The target is a TlpA disulfide reductase family protein from Oxalobacteraceae, and the binder is a nanobody. The site combines hydrophobic side chains on the target's strands with neighbouring helices and loops that offer hydrogen-bonding groups. All structures and binding outcomes here are computed, not measured.

Target sequence: MTMTLPDSKGQPQKLSQWQGKFLVVNFWATWCAPCVQEMPELSALQNELAAKNIQLLGLGIDSPGNIAEFAEKYKITYPLFAAGMEGTELSRQLGNQAGGLPFTVLIAPDGSLVKSYLGRLKMDELRADITKLTM

Starting nanobody: QVQLQESGGGLVQPGGSLRLSCAASGSVLLFLLMGWYRQAPGKQREQVATIALAGRTNYADSVKGRFTISRDNAKNTVYLQMNSLKPEDTAVYYCNALSLSPSQYLENSWGQGTQVTVSS

A model of the two together, with the target as the first chain:
């Protein structure tokens, strides 16, 4: 789905399909052992997140081929994007000064960062945080 | 494709102020990071300021306290308020965005640039 051009009245162009959603953005790579361990758990969680209008996204600091191969092998069903070297800089700008992986941020619908996690996620903690932050 | 259009450049006296604007349009799922870079003749392009979707900002040391980046998500526009301008701020200023595209890549997009000239 694509964003439309600005309308004739100069109104802001709407971001497409994910505007206004709570976002879980996960930075990962196929060579990152704790990333590989947590991603099937994240994939299993996605239906629960979607029911709460939460979009899970994976930004891979890896090649598109490696990401596609990983997704097929582990049946990852949430959207994965090839972020390359620019993904590392983006994670730093979002608070990951050390550049470690995995790194996960929760972004509220207004675009504010409401929580971040460095290192392997604990799914019960993530669920509790999401419940508290989406009330 | 994302298109970025800068405006607000011009000629200004030292100590003066300018406000640059960058309006974003086109096919994008989400803008994650927007910013300003500059390039003076004969020099490499350098980061001036960035602002993430989450509001976190980063500034080059040479502009801290003088420049302020801000973002209007409703208008998909990023601004750079430049105060206390110095001759060394003279450069072409480029808008940059990192966005999620429908083709599942993090897309790095650049504007065509706007000239800022600070001269006595």
């Amino acid at each position: 789905m694509t964003m439309t051009l600005p309308d004739s009245k100069g109104q802001p162009q709407k971001l497409s399909q994910w505007q206004g959603k709570f976002l879980v953005v996960n930075f990962w790579a196929t060579w990152c052992a704790p990333c590989v361990q947590e991603m099937p758990e994240l994939s299993a969680l996605q239906n629960e997140l979607a029911a709460k209008n939460i979009q899970l996204l994976g930004l891979g600091i890896d090649s598109p081929g490696n990401i596609a191969e990983f997704a097929e092998k582990y049946k990852i069903t949430y959207p994965l994007f090839a972020a390359g070297m620019e993904g590392t800089e983006l994670s730093r700008q979002l608070g990951n000064q050390a550049g470690g992986l995995p790194f996960t941020v929760l972004i509220a619908p207004d675009g504010s960062l409401v929580k971040s996690y460095l290192g392997r996620l604990k799914m019960d903690e993530l669920r509790a945080d999401i419940t508290k932050l989406t009330m | 494709q994302v298109q970025l259009q800068e405006s607000g450049g011009g000629l200004v006296q030292p100590g003066g102020s300018l406000r640059l604007s960058c309006a974003a349009s086109g096919s994008v799922l989400l803008f994650l990071l927007m910013g300003w870079y500059r390039q003076a003749p004969g020099k490499q392009r350098e980061q001036v300021a960035t602002i993430a979707l989450a509001g976190r900002t980063n500034y080059a040391d040479s502009v801290k306290g003088r420049f302020t980046i801000s973002r209007d998500n409703a208008k998909n526009t990023v601004y750079l308020q430049m105060n206390s301008l110095k001759p060394e701020d003279t450069a072409v200023y480029y808008c940059n965005a990192l966005s999620l595209s429908p083709s599942q890549y993090l897309e790095n997009s650049w504007g065509q640039g706007t000239q800022v000239t600070v001269s006595s």

Numbering is sequential along each chain, not an antibody scheme. At the start, CDR1 lies against target Trp18, Leu23 and Leu90, CDR2 against Gln93, Leu94 and Ile107, and CDR3 against Phe81, Ala82 and Glu86. Each trial alters the baseline, the best design so far. Changed residues always belong to the binder.

## Trial 1: Position 33

Leu33 to Phe alters a CDR1 residue that rests against target Gln93. Predicted binding is far weaker, and Leu33 stays. No reliable bound arrangement emerges, so contacts cannot explain the loss; the rigid ring may be too large for the space.

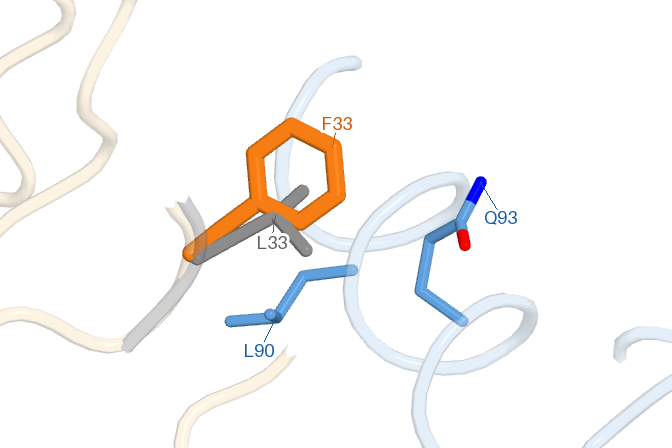
Leu33 to Phe overlaid on the baseline pose, with the old side chain gray, the new one orange, and target Leu90 and Gln93 blue. Only one of the repeated predictions is pictured each time, with dashes for its possible hydrogen bonds; the discussion ignores those that don't recur across predictions.

## Trial 2: Positions 53 and 56

Leu53 to Ile and Arg56 to Asn both fall in CDR2, where Leu53 touches target Ile107 and Gly111, and Arg56 touches Leu94 and Gly95. Predicted affinity rises, and both changes enter the baseline.

Ile53 keeps the Ile107 contact, while Asn56 rests on target Gln93 and hydrogen-bonds to its backbone. Binder Leu30 and Leu100 also gain contact with target Trp18 and Leu57, respectively. A short amide may suit this helix end better than a long, flexible arginine, although neither change is tested alone.

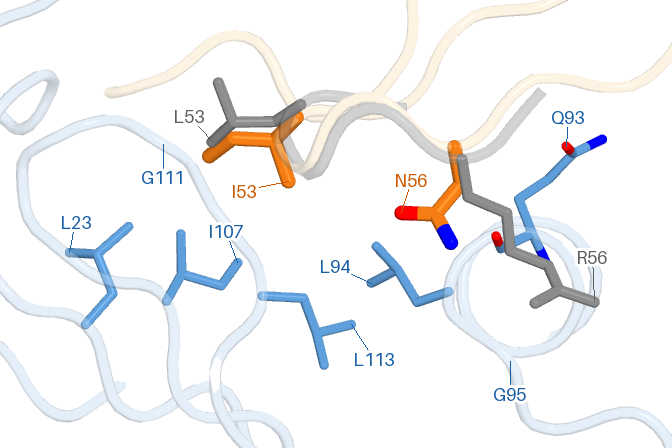
Arg56 to Asn and Leu53 to Ile, with target Gln93, Leu94 and Ile107.

## Trial 3: Position 100

Leu100 to Tyr replaces a CDR3 side chain lodged among target Trp18, Leu57 and Phe81. Computed binding goes down sharply, so leucine remains. The variant cannot be placed with confidence. This hydrophobic patch probably accommodates neither a bulkier ring nor its hydroxyl.

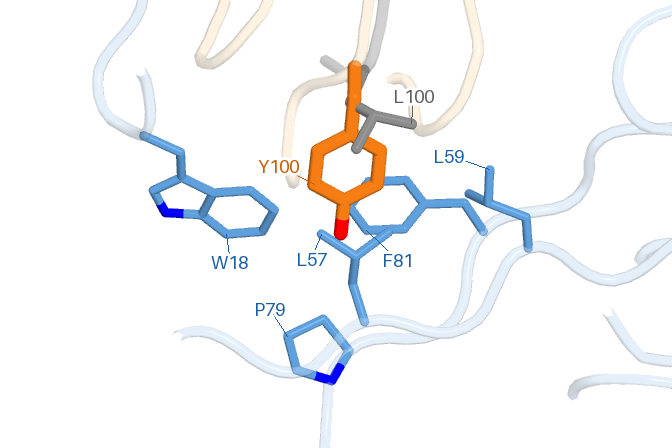
Leu100 to Tyr overlaid on the baseline pose, with target Trp18, Leu57 and Phe81.

## Trial 4: Positions 30 and 105

Leu30 to Asn in CDR1 accompanies Tyr105 to Val in CDR3. Leu30 contacts target Trp18 and Leu23, and Tyr105 contacts Pro64 and Ala82. The pair is predicted to be very harmful and is discarded. No dependable complex results. Either a polar amide on a hydrophobic surface or valine's shorter reach could be responsible.

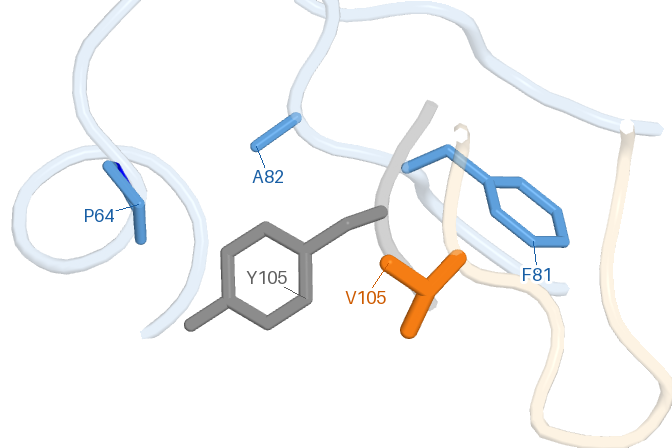
Tyr105 to Val overlaid on the baseline pose, with target Pro64, Phe81 and Ala82.

## Trial 5: Positions 27 and 106

The changes are Ser27 to Gly and Leu106 to Tyr. Ser27 in CDR1 only grazes target Gln13 and Leu15. Leu106 in CDR3 lies against target Ala83 and Glu86 and shares a backbone hydrogen bond with Ala82. The modelled interaction gets weaker, and the baseline stands.

Gly27 remains peripheral. Tyr106 keeps its packing partners, but both it and binder Gln104 lose their backbone bonds to Ala82. The larger ring may push CDR3 off the target strand, though glycine's flexibility could contribute.

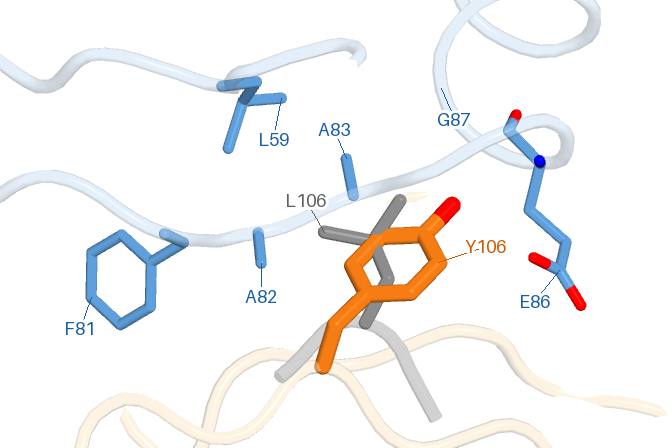
Leu106 to Tyr, with target Ala82, Ala83 and Glu86.

## Trial 6: Positions 52 and 104

Ala52 to Asn comes with Gln104 to Ile. Ala52 in CDR2 brushes target Leu94, while Gln104 in CDR3 lies on Phe81 and pairs with the Ala82 backbone. Predicted affinity falls steeply, and neither is kept. With the binding geometry unresolved, the cause is uncertain: asparagine may crowd CDR2, or β-branched isoleucine may disturb the backbone pairing.

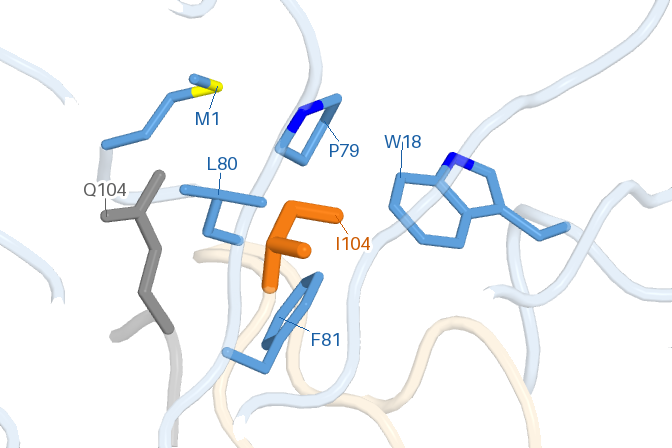
Gln104 to Ile overlaid on the baseline pose, with target Pro79, Leu80 and Phe81.

## Trial 7: Position 102

Pro102 to Arg alters a CDR3 residue with no consistent target contact. The change is predicted to be harmless but offers no gain, so proline stays. Arg102 only skims target Pro6, suggesting that it remains mostly in solvent.

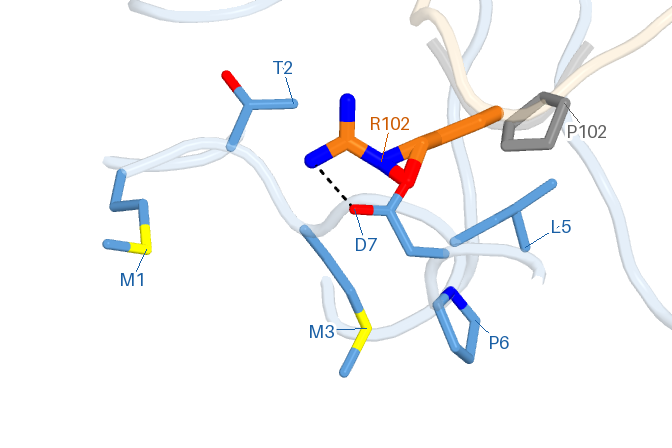
Pro102 to Arg, with target Met1, Pro6 and Asp7.

## Trial 8: Position 28

Val28 to Met changes a CDR1 residue that touches target Leu15 and Ser16 and pairs with the Gln17 backbone. Computed binding is about the same, and valine is retained. Met28 keeps only the Leu15 contact; the contacts do not explain why losing the others costs so little.

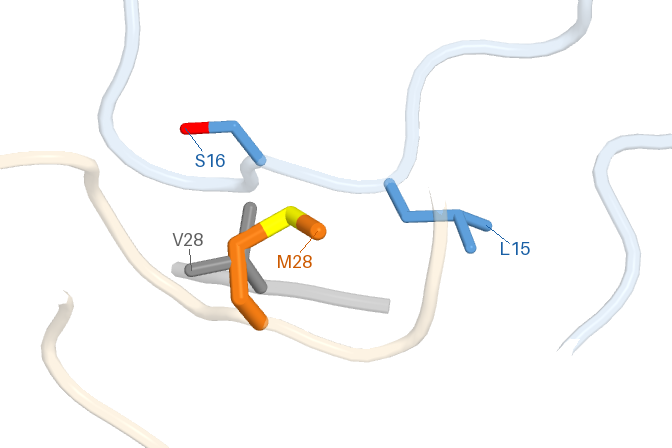
Val28 to Met, with target Leu15 and Ser16.

## Trial 9: Positions 29 and 104

Leu29 to Ile is combined with Gln104 to Arg. Leu29 in CDR1 touches target Gln17, Trp18 and Phe81, and its backbone hydrogen-bonds to Ser16, Gln17 and Trp18. Gln104 meets target Phe81 and the Ala82 backbone. Predicted binding is stronger, making this the new baseline.

Ile29 preserves these interactions except the Ser16 bond. Arg104 keeps its partners and also reaches target Pro79, while binder Leu100 loses touch with Leu57. Arginine's long, unbranched stem may cover more surface without disturbing the backbone, but the gain cannot be assigned to either change.

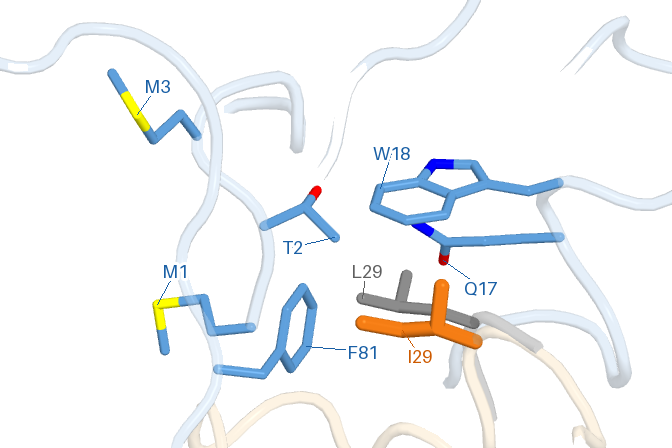
Leu29 to Ile, with target Gln17, Trp18 and Phe81.

## Trial 10: Positions 29 and 101

This trial joins Ile29 to Thr with Ser101 to Trp. Ile29 sits against target Gln17, Trp18 and Phe81, and Ser101 in CDR3 just reaches Phe81. The modelled interaction gets much weaker, and both changes are dropped. No convincing pose is found. Threonine may bring unwanted polarity beside the aromatic rings, or tryptophan may not fit.

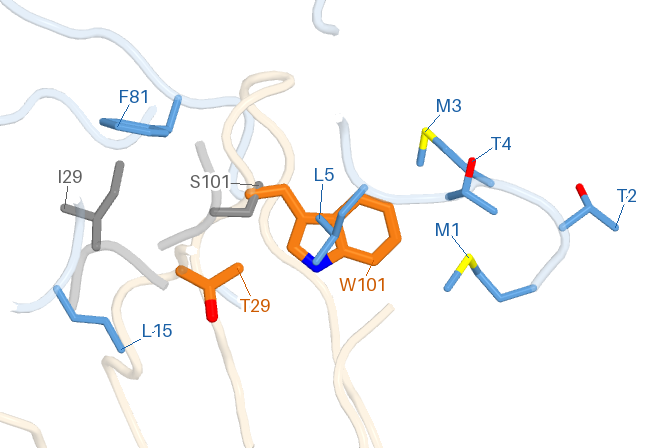
Ile29 to Thr and Ser101 to Trp, with target Met1, Leu15 and Phe81.

## Trial 11: Positions 30 and 100

Leu30 to Phe and Leu100 to Ile both alter neighbours of target Trp18; the first also touches Leu23, the second Phe81. Predicted binding is far weaker, so both leucines stay. The variant has no trustworthy placement. Because both replacements are hydrophobic, shape is the likelier problem, at either position or both.

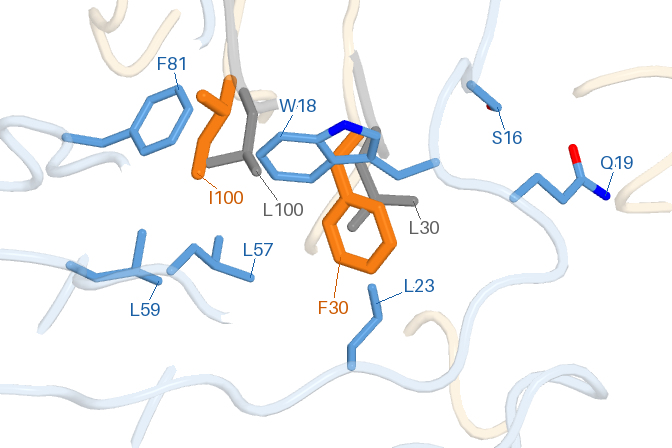
Leu30 to Phe and Leu100 to Ile overlaid on the baseline pose, with target Trp18, Leu23 and Phe81.

## Trial 12: Positions 33 and 56

Leu33 to Gly is paired with Asn56 to Ser. Leu33 rests on target Gln93, while Asn56 in the current baseline only lightly meets Gln93 and Leu94. Computed binding goes down a long way, leaving the baseline intact. The complex is too uncertain to interpret, but trimming both side chains may remove support around Gln93, and glycine may loosen CDR1.

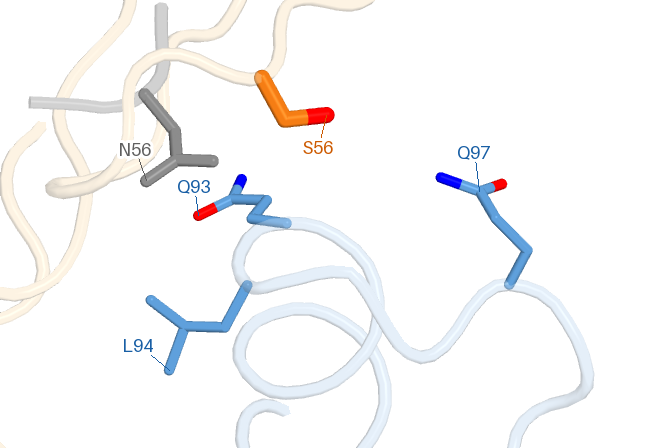
Asn56 to Ser, with target Gln93, Leu94 and Gln97.

## Trial 13: Position 100

Leu100 to Met changes the residue touching target Trp18 and Phe81. Predicted affinity falls, and leucine is kept.

Met100 holds those contacts and adds target Leu57 and Leu59, yet binder Ile29 loses its backbone bond to Trp18. The longer side chain may fit at CDR1's expense. Together with the tyrosine and isoleucine variants, this suggests that the patch favors leucine's shape.

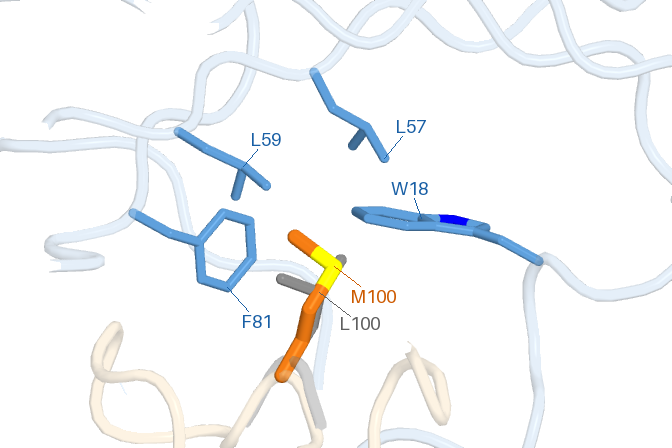
Leu100 to Met, with target Trp18, Leu57, Leu59 and Phe81.

## Trial 14: Positions 98 and 106

Leu98 to Lys and Leu106 to Thr alter CDR3 residues that lie against target Glu86. Leu106 also touches Ala83 and pairs with the Ala82 backbone. The combination is predicted to be strongly harmful and is rejected.

The binder shifts. Lys98 touches Glu86 without forming a salt bridge, and Thr106 retains only Ala83. Hydrogen bonds from binder Ile29 to target Gln17 and Trp18, and from binder Thr50 to Gln93, disappear. Nonpolar packing by one or both leucines probably helps orient the whole nanobody.

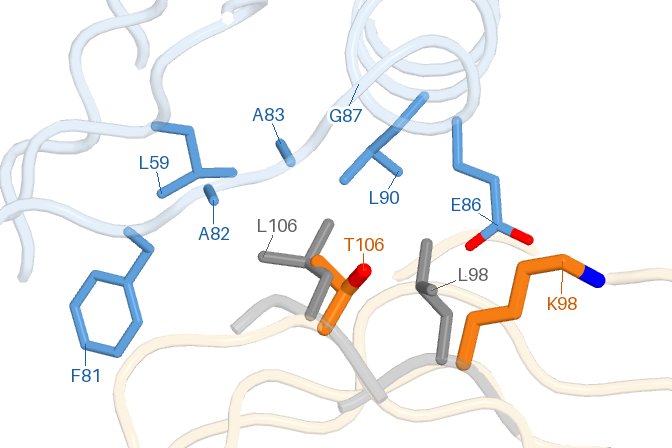
Leu106 to Thr and Leu98 to Lys, with target Ala82, Ala83 and Glu86.

## Trial 15: Positions 105 and 108

Tyr105 to Asn and Asn108 to Asp are both in CDR3. Tyr105 covers target Pro64 and Ala82, and Asn108 sits at the edge of Glu86. The modelled interaction gets weaker, so neither carries forward. Asn105 makes only glancing contacts, and Asp108 places a negative charge near Glu86. Lost packing and charge repulsion are both plausible causes.

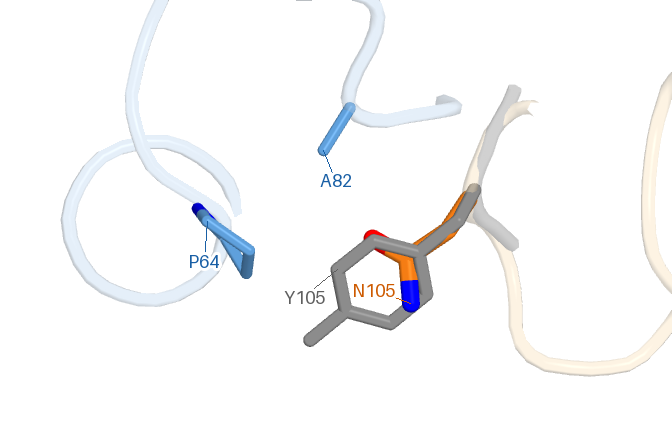
Tyr105 to Asn, with target Pro64 and Ala82.

## Trial 16: Positions 30 and 32

Leu30 to Phe is tried with Leu32 to Ile. In CDR1, Leu30 contacts target Trp18 and Leu23, and Leu32 contacts Leu90. Predicted affinity falls sharply, and the baseline holds. No well-defined binding mode appears. Every variant replacing Leu30 fares badly, hinting at a close fit there, but each carries a second change.

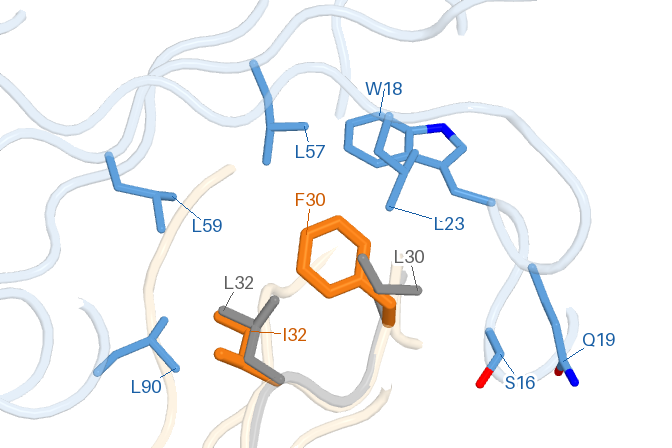
Leu30 to Phe and Leu32 to Ile overlaid on the baseline pose, with target Trp18, Leu23 and Leu90.

## Trial 17: Position 54

Ala54 to Gly removes the methyl group of a CDR2 residue touching target Leu113. The change is predicted to be helpful and joins the baseline.

Gly54 forms backbone hydrogen bonds with target Gly111 and Leu113, and binder Ile53 gains contact with Leu94. Glycine's small size and conformational freedom probably let the two loops approach closely enough to pair.

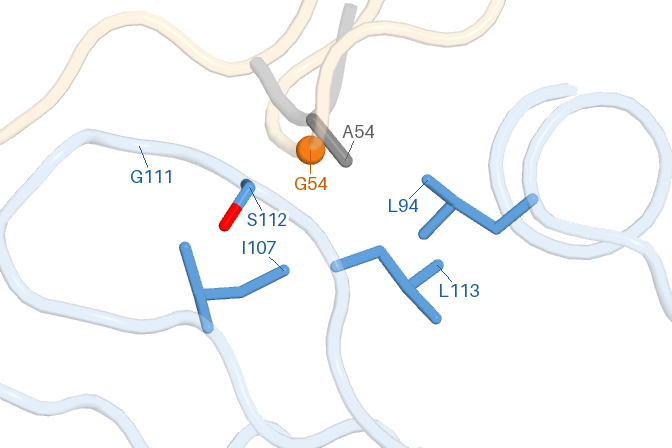
Ala54 to Gly, with target Leu94, Gly111 and Leu113.

## What the predictions favor

The best design carries Leu29 to Ile, Leu53 to Ile, Ala54 to Gly, Arg56 to Asn and Gln104 to Arg. Its predicted binding is far stronger than the starting design's, and its interface is modelled with confidence.

Final sequence: QVQLQESGGGLVQPGGSLRLSCAASGSVILFLLMGWYRQAPGKQREQVATIAIGGNTNYADSVKGRFTISRDNAKNTVYLQMNSLKPEDTAVYYCNALSLSPSRYLENSWGQGTQVTVSS

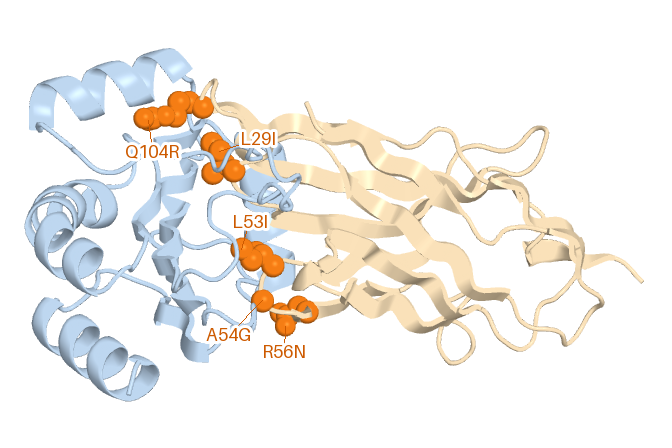
The final complex, with the target pale blue, the binder pale orange and side chains that differ from the start as orange spheres.

The predictions favor closely fitting aliphatic side chains at the centre: binder Ile29, Leu30 and Leu100 around target Trp18, Leu23 and Phe81. Beside them, they favor retaining binder Leu32, Leu33, Leu98 and Leu106 along the target surface from Ala83 to Gln93, and the Tyr105 ring against target Pro64.

Hydrogen bonds frame this packing. Binder positions 28 and 29 pair with the target backbone from Leu15 to Trp18, Arg104 with Ala82, and Gly54 with Gly111 and Leu113. The binder's small polar Thr50 and Asn56 engage target Gln93. Single changes support the preferences for Leu33, Gly54 and Leu100; the others rest on paired changes or contacts alone. Positions 28 and 102 tolerate the substitutions tried.

The predictions argue against aromatic rings in place of the interface leucines, polar or very small replacements for the central packing residues, and probably negative charge beside target Glu86. Extra side-chain contact appears to be a poor trade when it costs backbone pairing with the target.